Substitutions in a minibinder against ribonuclease P protein component 1

The starting design is a helical minibinder of 94 residues that rests its first two helices against ribonuclease P protein component 1 from a Candidatus Woesearchaeota archaeon. Every structure and binding outcome here comes from prediction, and none has been measured.

Target sequence: MKKGLNLVKGELIGSAVKIVKAKNRSLEGLEGRIIDETQHTFVILQNKKRRTVLKDQIMIAYFPEHRLKVEGRLLKGKPEDRMKQKVKTK

Starting binder sequence: MKLKDFTLDELEEASQKFTDAVAEFDKYEDLSKEFKNLFNEFISLVAQFIMIFDVLDDDDDDDDEDREKLEENYKKVEEYYEILKRLLEEILNQ

In silico complex, binder last:
């Protein structure tokens, strides 16, 4: 949890990602690099093709460079808003 | 343009078009409450379109009811898209 929280508090643009679980099956297994992010979307580049993904559809994302699975609810919102989040480890 | 005439590739292209629209509308901040409410609904409709399309793409048991639901959803998505575009233009021209 703490490593996942630190990851989402930083900029996600440039990160490799794999969609492990999603509400729609066409997203499951999608992997590439995040090249843009908005409040509700990521743009993922895979094999020179761009795909805009609704964050709402992501249930579990895997970030291989950090070896972390992150729940989709932690990826919502703009980076600056996520940086302000206060999550207590208890 | 009638949705039942689209190939699966054309439906996927439509879903990507709508998802790209969400990303575009997201770029604007401090918009009216009216815009934000309609935009939230648009996002929900786009998510529904994607999920209905996902069912049709993977299910060999396609029936008229599933395609009718997709057509109804598509019409709503387009309607909200046009409303949001008009409202955004009005806001930016003030």
């Amino acid at each position: 949890m703490k490593k996942g929280l630190n990851l989402v508090k930083g900029e996600l643009i440039g990160s490799a990602v794999k969609i492990v679980k999603a509400k729609n099956r066409s997203l499951e297994g999608l992997e590439g690099r995040i090249i843009d992010e908005t409040q509700h979307t990521f743009v993922i580049l895979q094999n020179k093709k761009r795909r805009t993904v609704l964050k709402d559809q992501i249930m579990i994302a895997y970030f291989p460079e950090h070896r972390l699975k992150v729940e989709g609810r932690l990826l919502k919102g703009k980076p600056e808003d996520r940086m302000k989040q206060k999550v207590k480890t208890k | 343009m009638k949705l039942k005439d689209f190939t699966l590739d054309e439906l996927e292209e439509a879903s990507q078009k709508f998802t790209d629209a969400v990303a575009e509308f997201d770029k604007y901040e401090d918009l009216s409450k009216e815009f934000k409410n309609l935009f939230n609904e648009f996002i929900s409709l786009v998510a529904q379109f994607i999920m209905i399309f996902d069912v049709l793409d993977d299910d060999d048991d396609d029936d008229d009811e599933d395609r009718e639901k997709l057509e109804e959803n598509y019409k709503k998505v387009e309607e909200y898209y046009e409303i949001l575009k008009r409202l955004l233009e009005e806001i930016l021209n003030q």

On helix 1, the binder's Q16, T19, D20, V22 and A23 lie over target strand residues T41 and R51 to L54. Binder D26 hydrogen bonds to the target's T38 to H40 loop, and binder E29 forms a salt bridge with target K78. On helix 2, binder I43 meets target H40, while binder I50, D54 and D58 meet the target's N24 to S26 stretch. Each design is made from the best so far, called the template, and substitutions always refer to the binder.

T19V+D54E changes a threonine resting on target T52, V53 and L54 and an aspartate that hydrogen bonds to the backbone of target R25 and S26. The variant is predicted to bind about as well as the template. Valine, similar in shape to threonine, keeps the strand contacts, while glutamate touches only target N24, suggesting that the hydroxyl and those backbone bonds are dispensable.

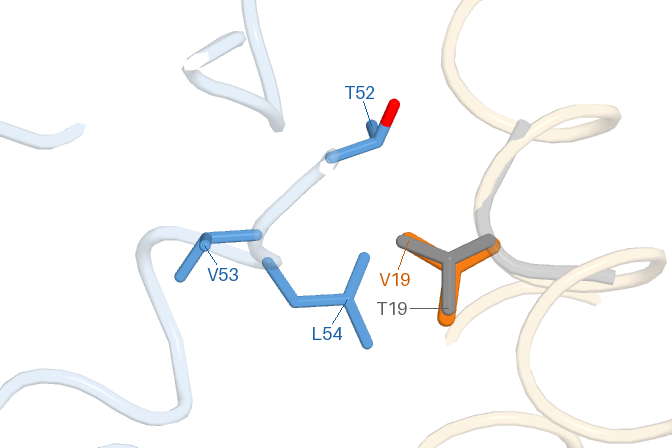
T19V beside target T52, V53 and L54, with the old side chain gray, the new one orange and target residues blue. The close-ups each come from a single predicted structure, whose polar contacts are dashed; the text counts only contacts that most of the models share.

D26A+F39Y+V46D+D54L replaces both hydrogen-bonding aspartates and two residues that graze target H40 and L54, respectively. This is expected to be a far poorer binder, with no dependable placement on the target. Alanine cannot make the aspartate's side-chain bonds to the loop, and a charge near a leucine may be costly, but neither effect is isolated.

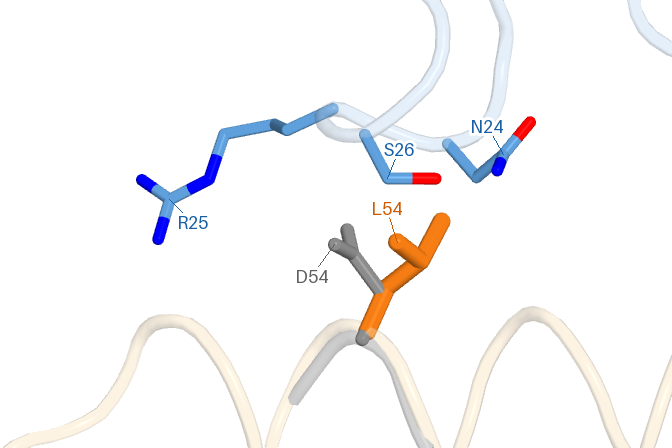
D54L laid onto the template's pose, near target N24, R25 and S26.

F6M+T19Q alters a loop residue with no lasting target contact and the threonine on the target's T52 to L54 strand. Predicted affinity is similar to the template's. Methionine also stays clear, and glutamine only brushes target T52 and L54, so close packing at binder position 19 seems optional.

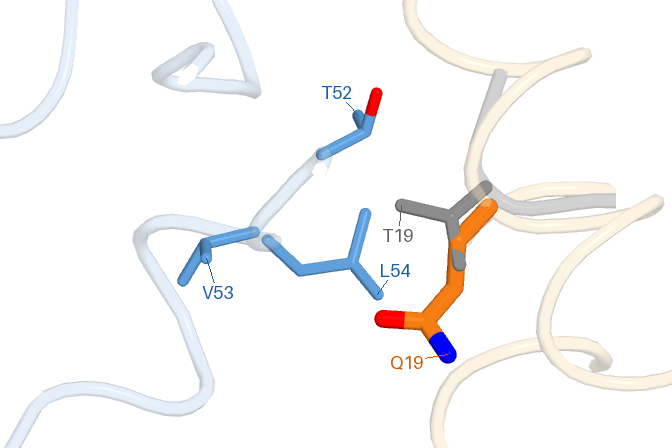
T19Q beside target T52, V53 and L54.

T19H+A47F changes that threonine again, plus an alanine just within reach of target L54 and Q57. The variant is predicted to bind about equally well. Histidine rests on target T52 and V53, and phenylalanine reaches target K23, D56 and Q57. There appears to be room for a large side chain at binder position 47, though this pair brings no net gain.

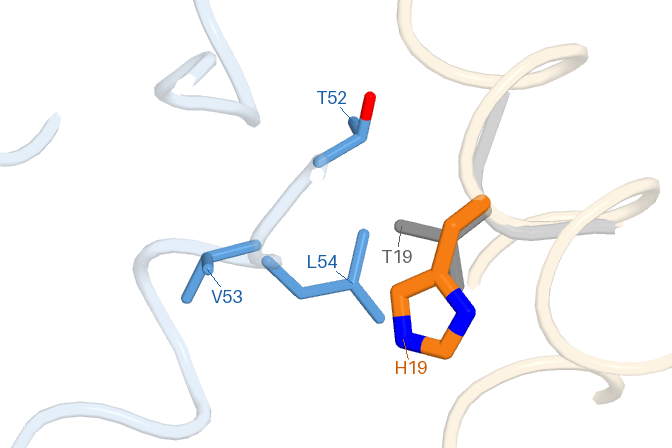
T19H beside target T52, V53 and L54.

D26L+D54Y replaces the aspartates that hold the target's T38 to H40 loop and N24 to S26 stretch. It is modelled as a much weaker binder than the template, and no reliable pose emerges. Leucine offers the loop no hydrogen-bond acceptor, a plausible cause, although the bulky tyrosine may contribute.

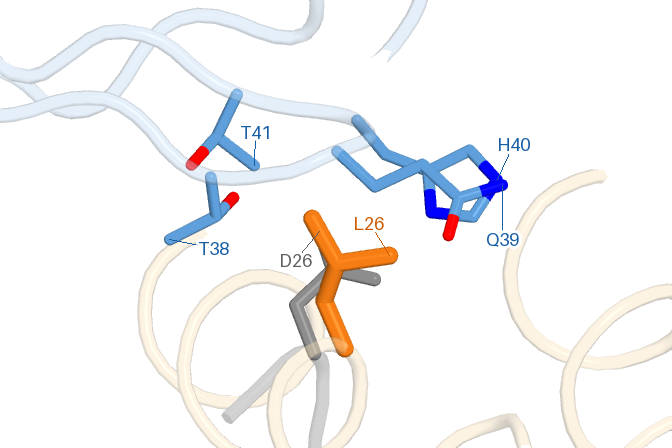
D26L laid onto the template's pose, near target T38, Q39, H40 and T41.

N40S+D54N changes an asparagine without a persistent partner and the aspartate beside target N24 to S26. Affinity is predicted to stay about level. Serine remains out of contact, and the new asparagine hydrogen bonds to target N24 and lies against it. Binder position 54 apparently needs no negative charge.

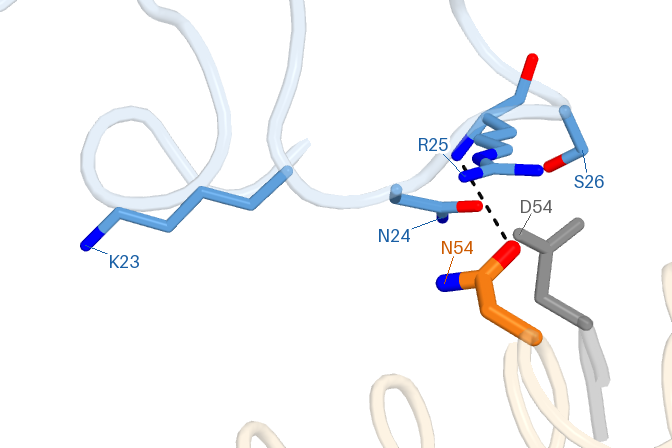
D54N beside target K23, N24, R25 and S26.

A23H+E29V replaces the alanine against target T41 and the glutamate paired with target K78. The variant is predicted to bind far worse, and the model cannot place it with confidence. Histidine may crowd a spot suited to a methyl group, and valine cannot form a salt bridge. Either could be responsible.

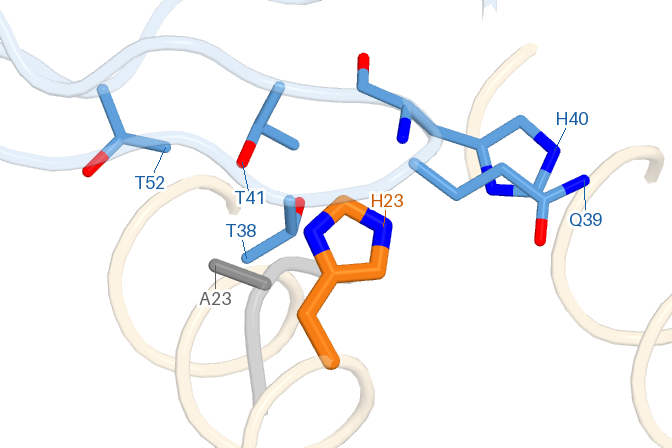
A23H laid onto the template's pose, near target T38, Q39, H40, T41 and T52.

D54V+N73Y changes the aspartate at target N24 to S26 and a helix 3 residue away from the interface. It is expected to be on par with the template. Valine touches target N24, tyrosine finds no partner, and binder E12 gains a salt bridge to target R51. Even a small nonpolar residue seems acceptable at binder position 54.

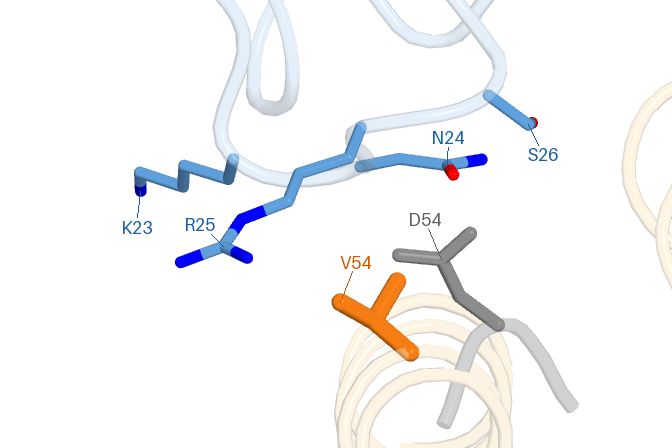
D54V beside target K23, N24, R25 and S26.

V22T+I43T+V46F+D54Y alters a valine on target T41 and L54, an isoleucine on target H40, a valine grazing target L54 and the aspartate at target N24 to S26. Predicted affinity is far lower, with no trustworthy pose. Making two packing residues more polar while adding two aromatic rings may spoil the fit, but the blame cannot be divided.

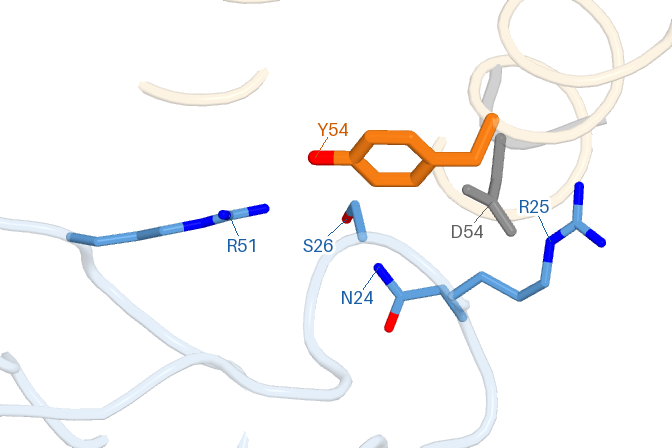
D54Y laid onto the template's pose, near target N24, R25, S26 and R51.

N40Y+D54Y puts tyrosines in place of the uninvolved asparagine and the aspartate at target N24 to S26. The variant is predicted to bind worse. Binder Y40 hydrogen bonds to target Q39 and leans on target H40, and binder Y54 rests on target S26, but binder E29 loses its salt bridge to target K78. The rings may nudge the binder out of position, so new contacts need not mean improvement.

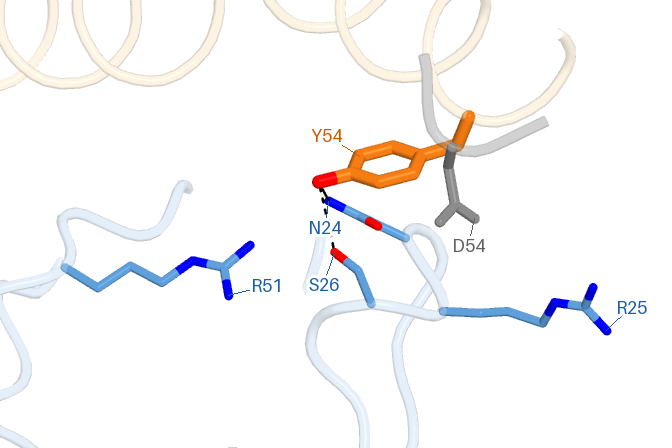
D54Y beside target N24, R25, S26 and R51.

D20N+V22L+D26K+I50A changes residues that, in order, hydrogen bond to target T52, cover target T41 and L54, grip the target's T38 to H40 loop and touch target N24. It is modelled as on par with the template, but in a different pose. Lysine now bonds to the backbone of target K23, asparagine has no steady partner, and leucine and alanine make only glancing contacts. This other arrangement says little about what the original pose tolerates.

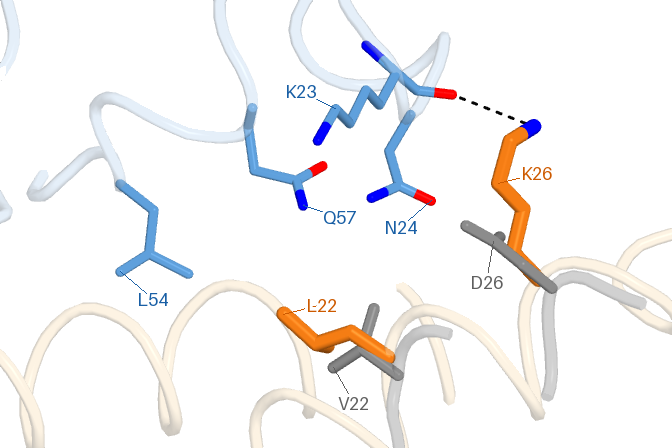
D26K and V22L with the old binder laid onto the new pose, near target K23, N24, L54 and Q57.

D26M+I50T+M51L+D54E replaces the loop-binding aspartate, the isoleucine on target N24, a methionine skimming target K23, N24 and Q57, and the aspartate at target N24 to S26. Predicted affinity is lower, and the binder again sits differently. The new methionine meets target K23, threonine meets target T41 and L54, and leucine meets target V43 and T52. Binder E54 takes over the hydrogen bonds to the target's T38 to H40 loop, which suggests that this loop favors a carboxylate.

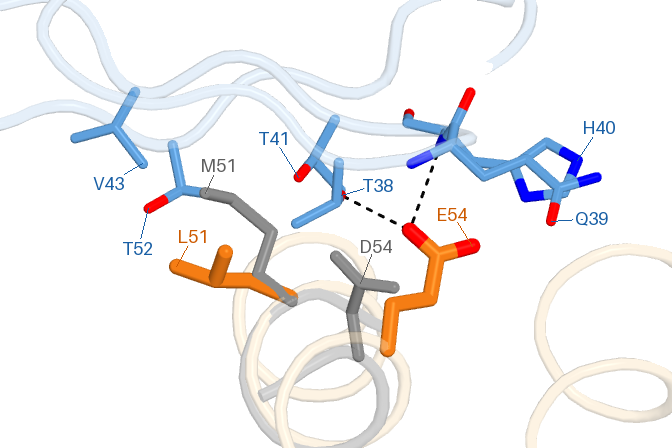
D54E and M51L with the old binder laid onto the new pose, near target T38, Q39, H40, T41, V43 and T52.

D26T+F39Y+N40D+I50F alters the loop-binding aspartate, the phenylalanine grazing target H40, its uninvolved neighbor and the isoleucine on target N24. The variant is predicted to bind much worse, and its position is unresolved. Threonine is polar but may be a poor stand-in for a carboxylate, though the other substitutions could also matter.

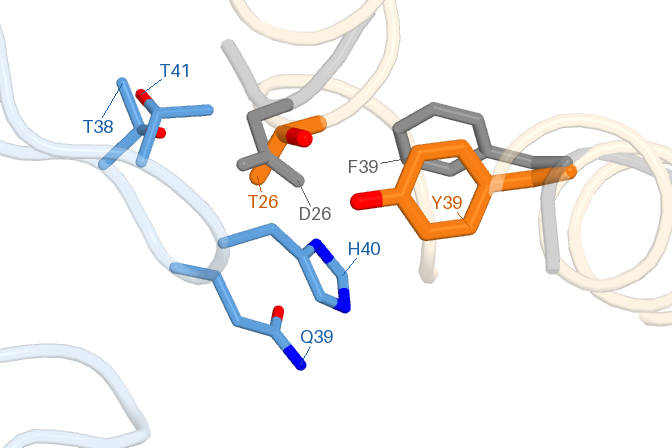
D26T and F39Y laid onto the template's pose, near target T38, Q39, H40 and T41.

V22I+I43T changes the valine on target T41 and L54 and the isoleucine on target H40. It is expected to be about as good a binder as the template. The new isoleucine keeps the valine's partners and adds target H40, which the threonine and binder F39 also pack against. I43T alone therefore seems unlikely to explain the earlier loss of the pose.

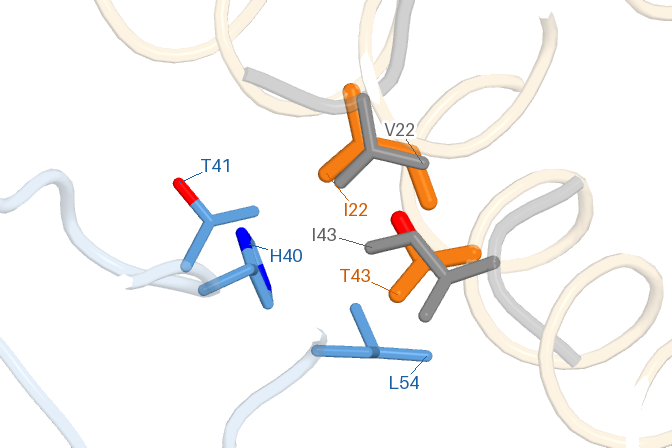
V22I and I43T beside target H40, T41 and L54.

D20P+D26Q+E29Y+F39V replaces the acids bound to target T52, the T38 to H40 loop and K78, plus the phenylalanine near target H40. Predicted affinity falls sharply, and no convincing complex forms. Proline may distort helix 1 just as its polar attachments are stripped away.

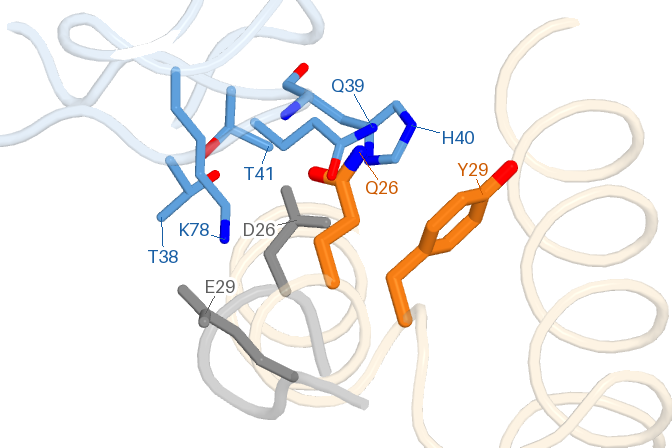
D26Q and E29Y laid onto the template's pose, near target T38, Q39, H40, T41 and K78.

D26Y+E29D+F39Q+I50A changes the residues at the target's T38 to H40 loop, K78, H40 and N24, respectively. The variant is predicted to bind far worse, and it adopts another pose. Tyrosine lies on target K23 and N24, bonding to the former's backbone. Aspartate and glutamine have no lasting partners, and alanine merely brushes target H40, T41 and L54. These contacts seem a poor exchange for the original loop bonds and salt bridge.

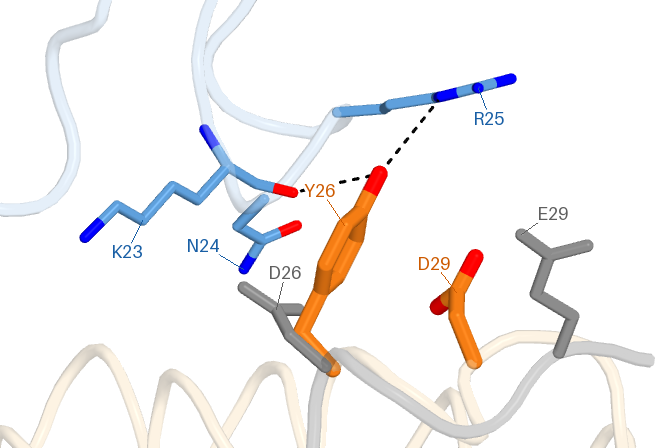
D26Y and E29D with the old binder laid onto the new pose, near target K23, N24 and R25.

F39L+A47L+D54N+D58F alters the phenylalanine grazing target H40, the alanine near target L54 and Q57, the aspartate at target N24 to S26 and another paired with target R25. It is expected to be a better binder, and it becomes the new template with all four substitutions. Binder L47 packs against target L54, D56 and Q57, and binder N54 touches target N24 and bonds to the backbone of target R25. Binder L39 and F58 make no consistent contact. Elsewhere, binder E12 gains a hydrogen bond to target S26, binder E29 touches target Q39, and binder D30 pairs with target K78. Leucine filling the space beside target L54 is a plausible reason for the gain, but it is never tested alone.

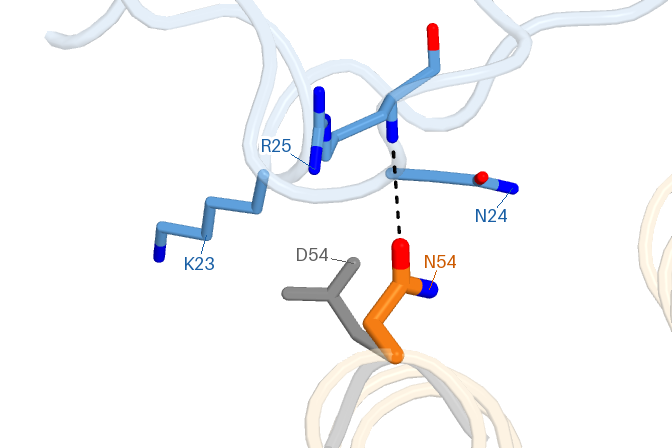
D54N with the old binder laid onto the new pose, near target K23, N24 and R25.

E12N+I50M changes a glutamate that hydrogen bonds to target S26 and pairs with target R51, and an isoleucine now resting on target N24 and Q57. Predicted affinity is higher, so both substitutions enter the template. Asparagine gives up the salt bridge but hydrogen bonds to target N24 and S26, while methionine keeps the isoleucine's partners. An amide, able to donate and accept hydrogen bonds, may suit this polar patch, or the flexible methionine may fit more comfortably.

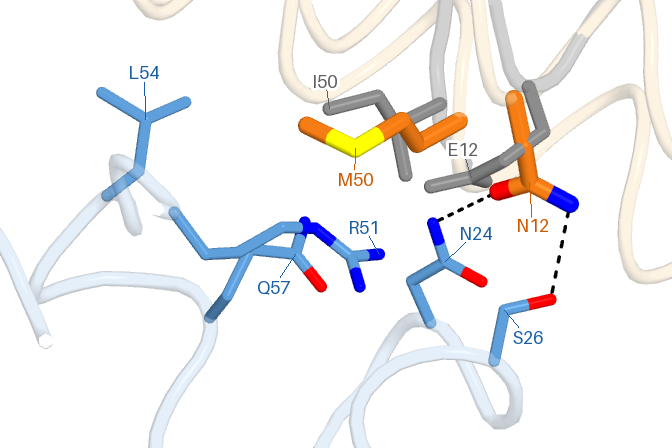
I50M and E12N beside target N24, S26, R51, L54 and Q57.

N12E+D26E+D30F+L47I replaces the asparagine at target N24 and S26, the loop-binding aspartate, the aspartate paired with target K78 and the leucine on target L54, D56 and Q57. The variant is predicted to bind worse than the template. Binder E12 trades target N24 for R51, and binder E26 keeps most loop contacts but loses the bond to the backbone of target Q39. Phenylalanine has no steady partner, and isoleucine reaches only target D56. Binder V22 slips off target L54, and binder M50 moves there from target N24. A new salt bridge from binder K27 to target D36 apparently does not offset these scattered losses.

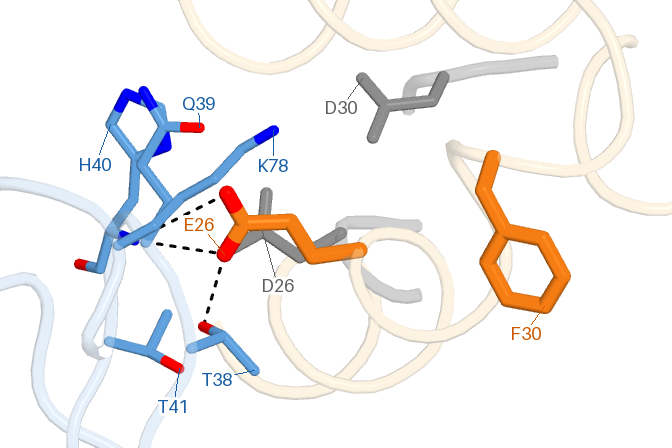
D26E and D30F beside target T38, Q39, H40, T41 and K78.

The best design overall carries E12N+F39L+A47L+I50M+D54N+D58F. It is predicted to bind far better than the starting design, with a confidently modelled interface in which binder F58 now rests on target R25.

Final binder sequence: MKLKDFTLDELNEASQKFTDAVAEFDKYEDLSKEFKNLLNEFISLVLQFMMIFNVLDFDDDDDDEDREKLEENYKKVEEYYEILKRLLEEILNQ

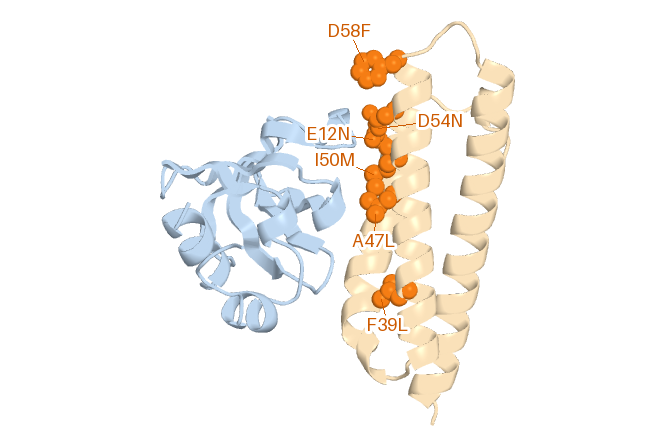
The final complex, with the target pale blue, the binder pale orange and side chains that differ from the start as orange spheres.

Above all, the predictions favor aspartate at binder position 26, bonded to the target's T38 to H40 loop. Every design replacing it loses the pose, moves or ranks lower, although each carries other substitutions too. They also favor acids at binder positions 29 and 30 for target K78, and binder Q16 and D20 for hydrogen bonds to target T52. Around target T41 and L54 they favor nonpolar packing, with valine or isoleucine at binder position 22, alanine at 23 and leucine at 47. The target's N24 to S26 stretch is matched by asparagines at binder positions 12 and 54, with methionine at 50 alongside. Binder position 19 accepts varied side chains, and 43 takes isoleucine or threonine. The choices to avoid, all seen only in combination, are nonpolar or aromatic residues at binder position 26, tyrosine at 54, histidine at 23, proline at 20 and loss of the glutamate at 29.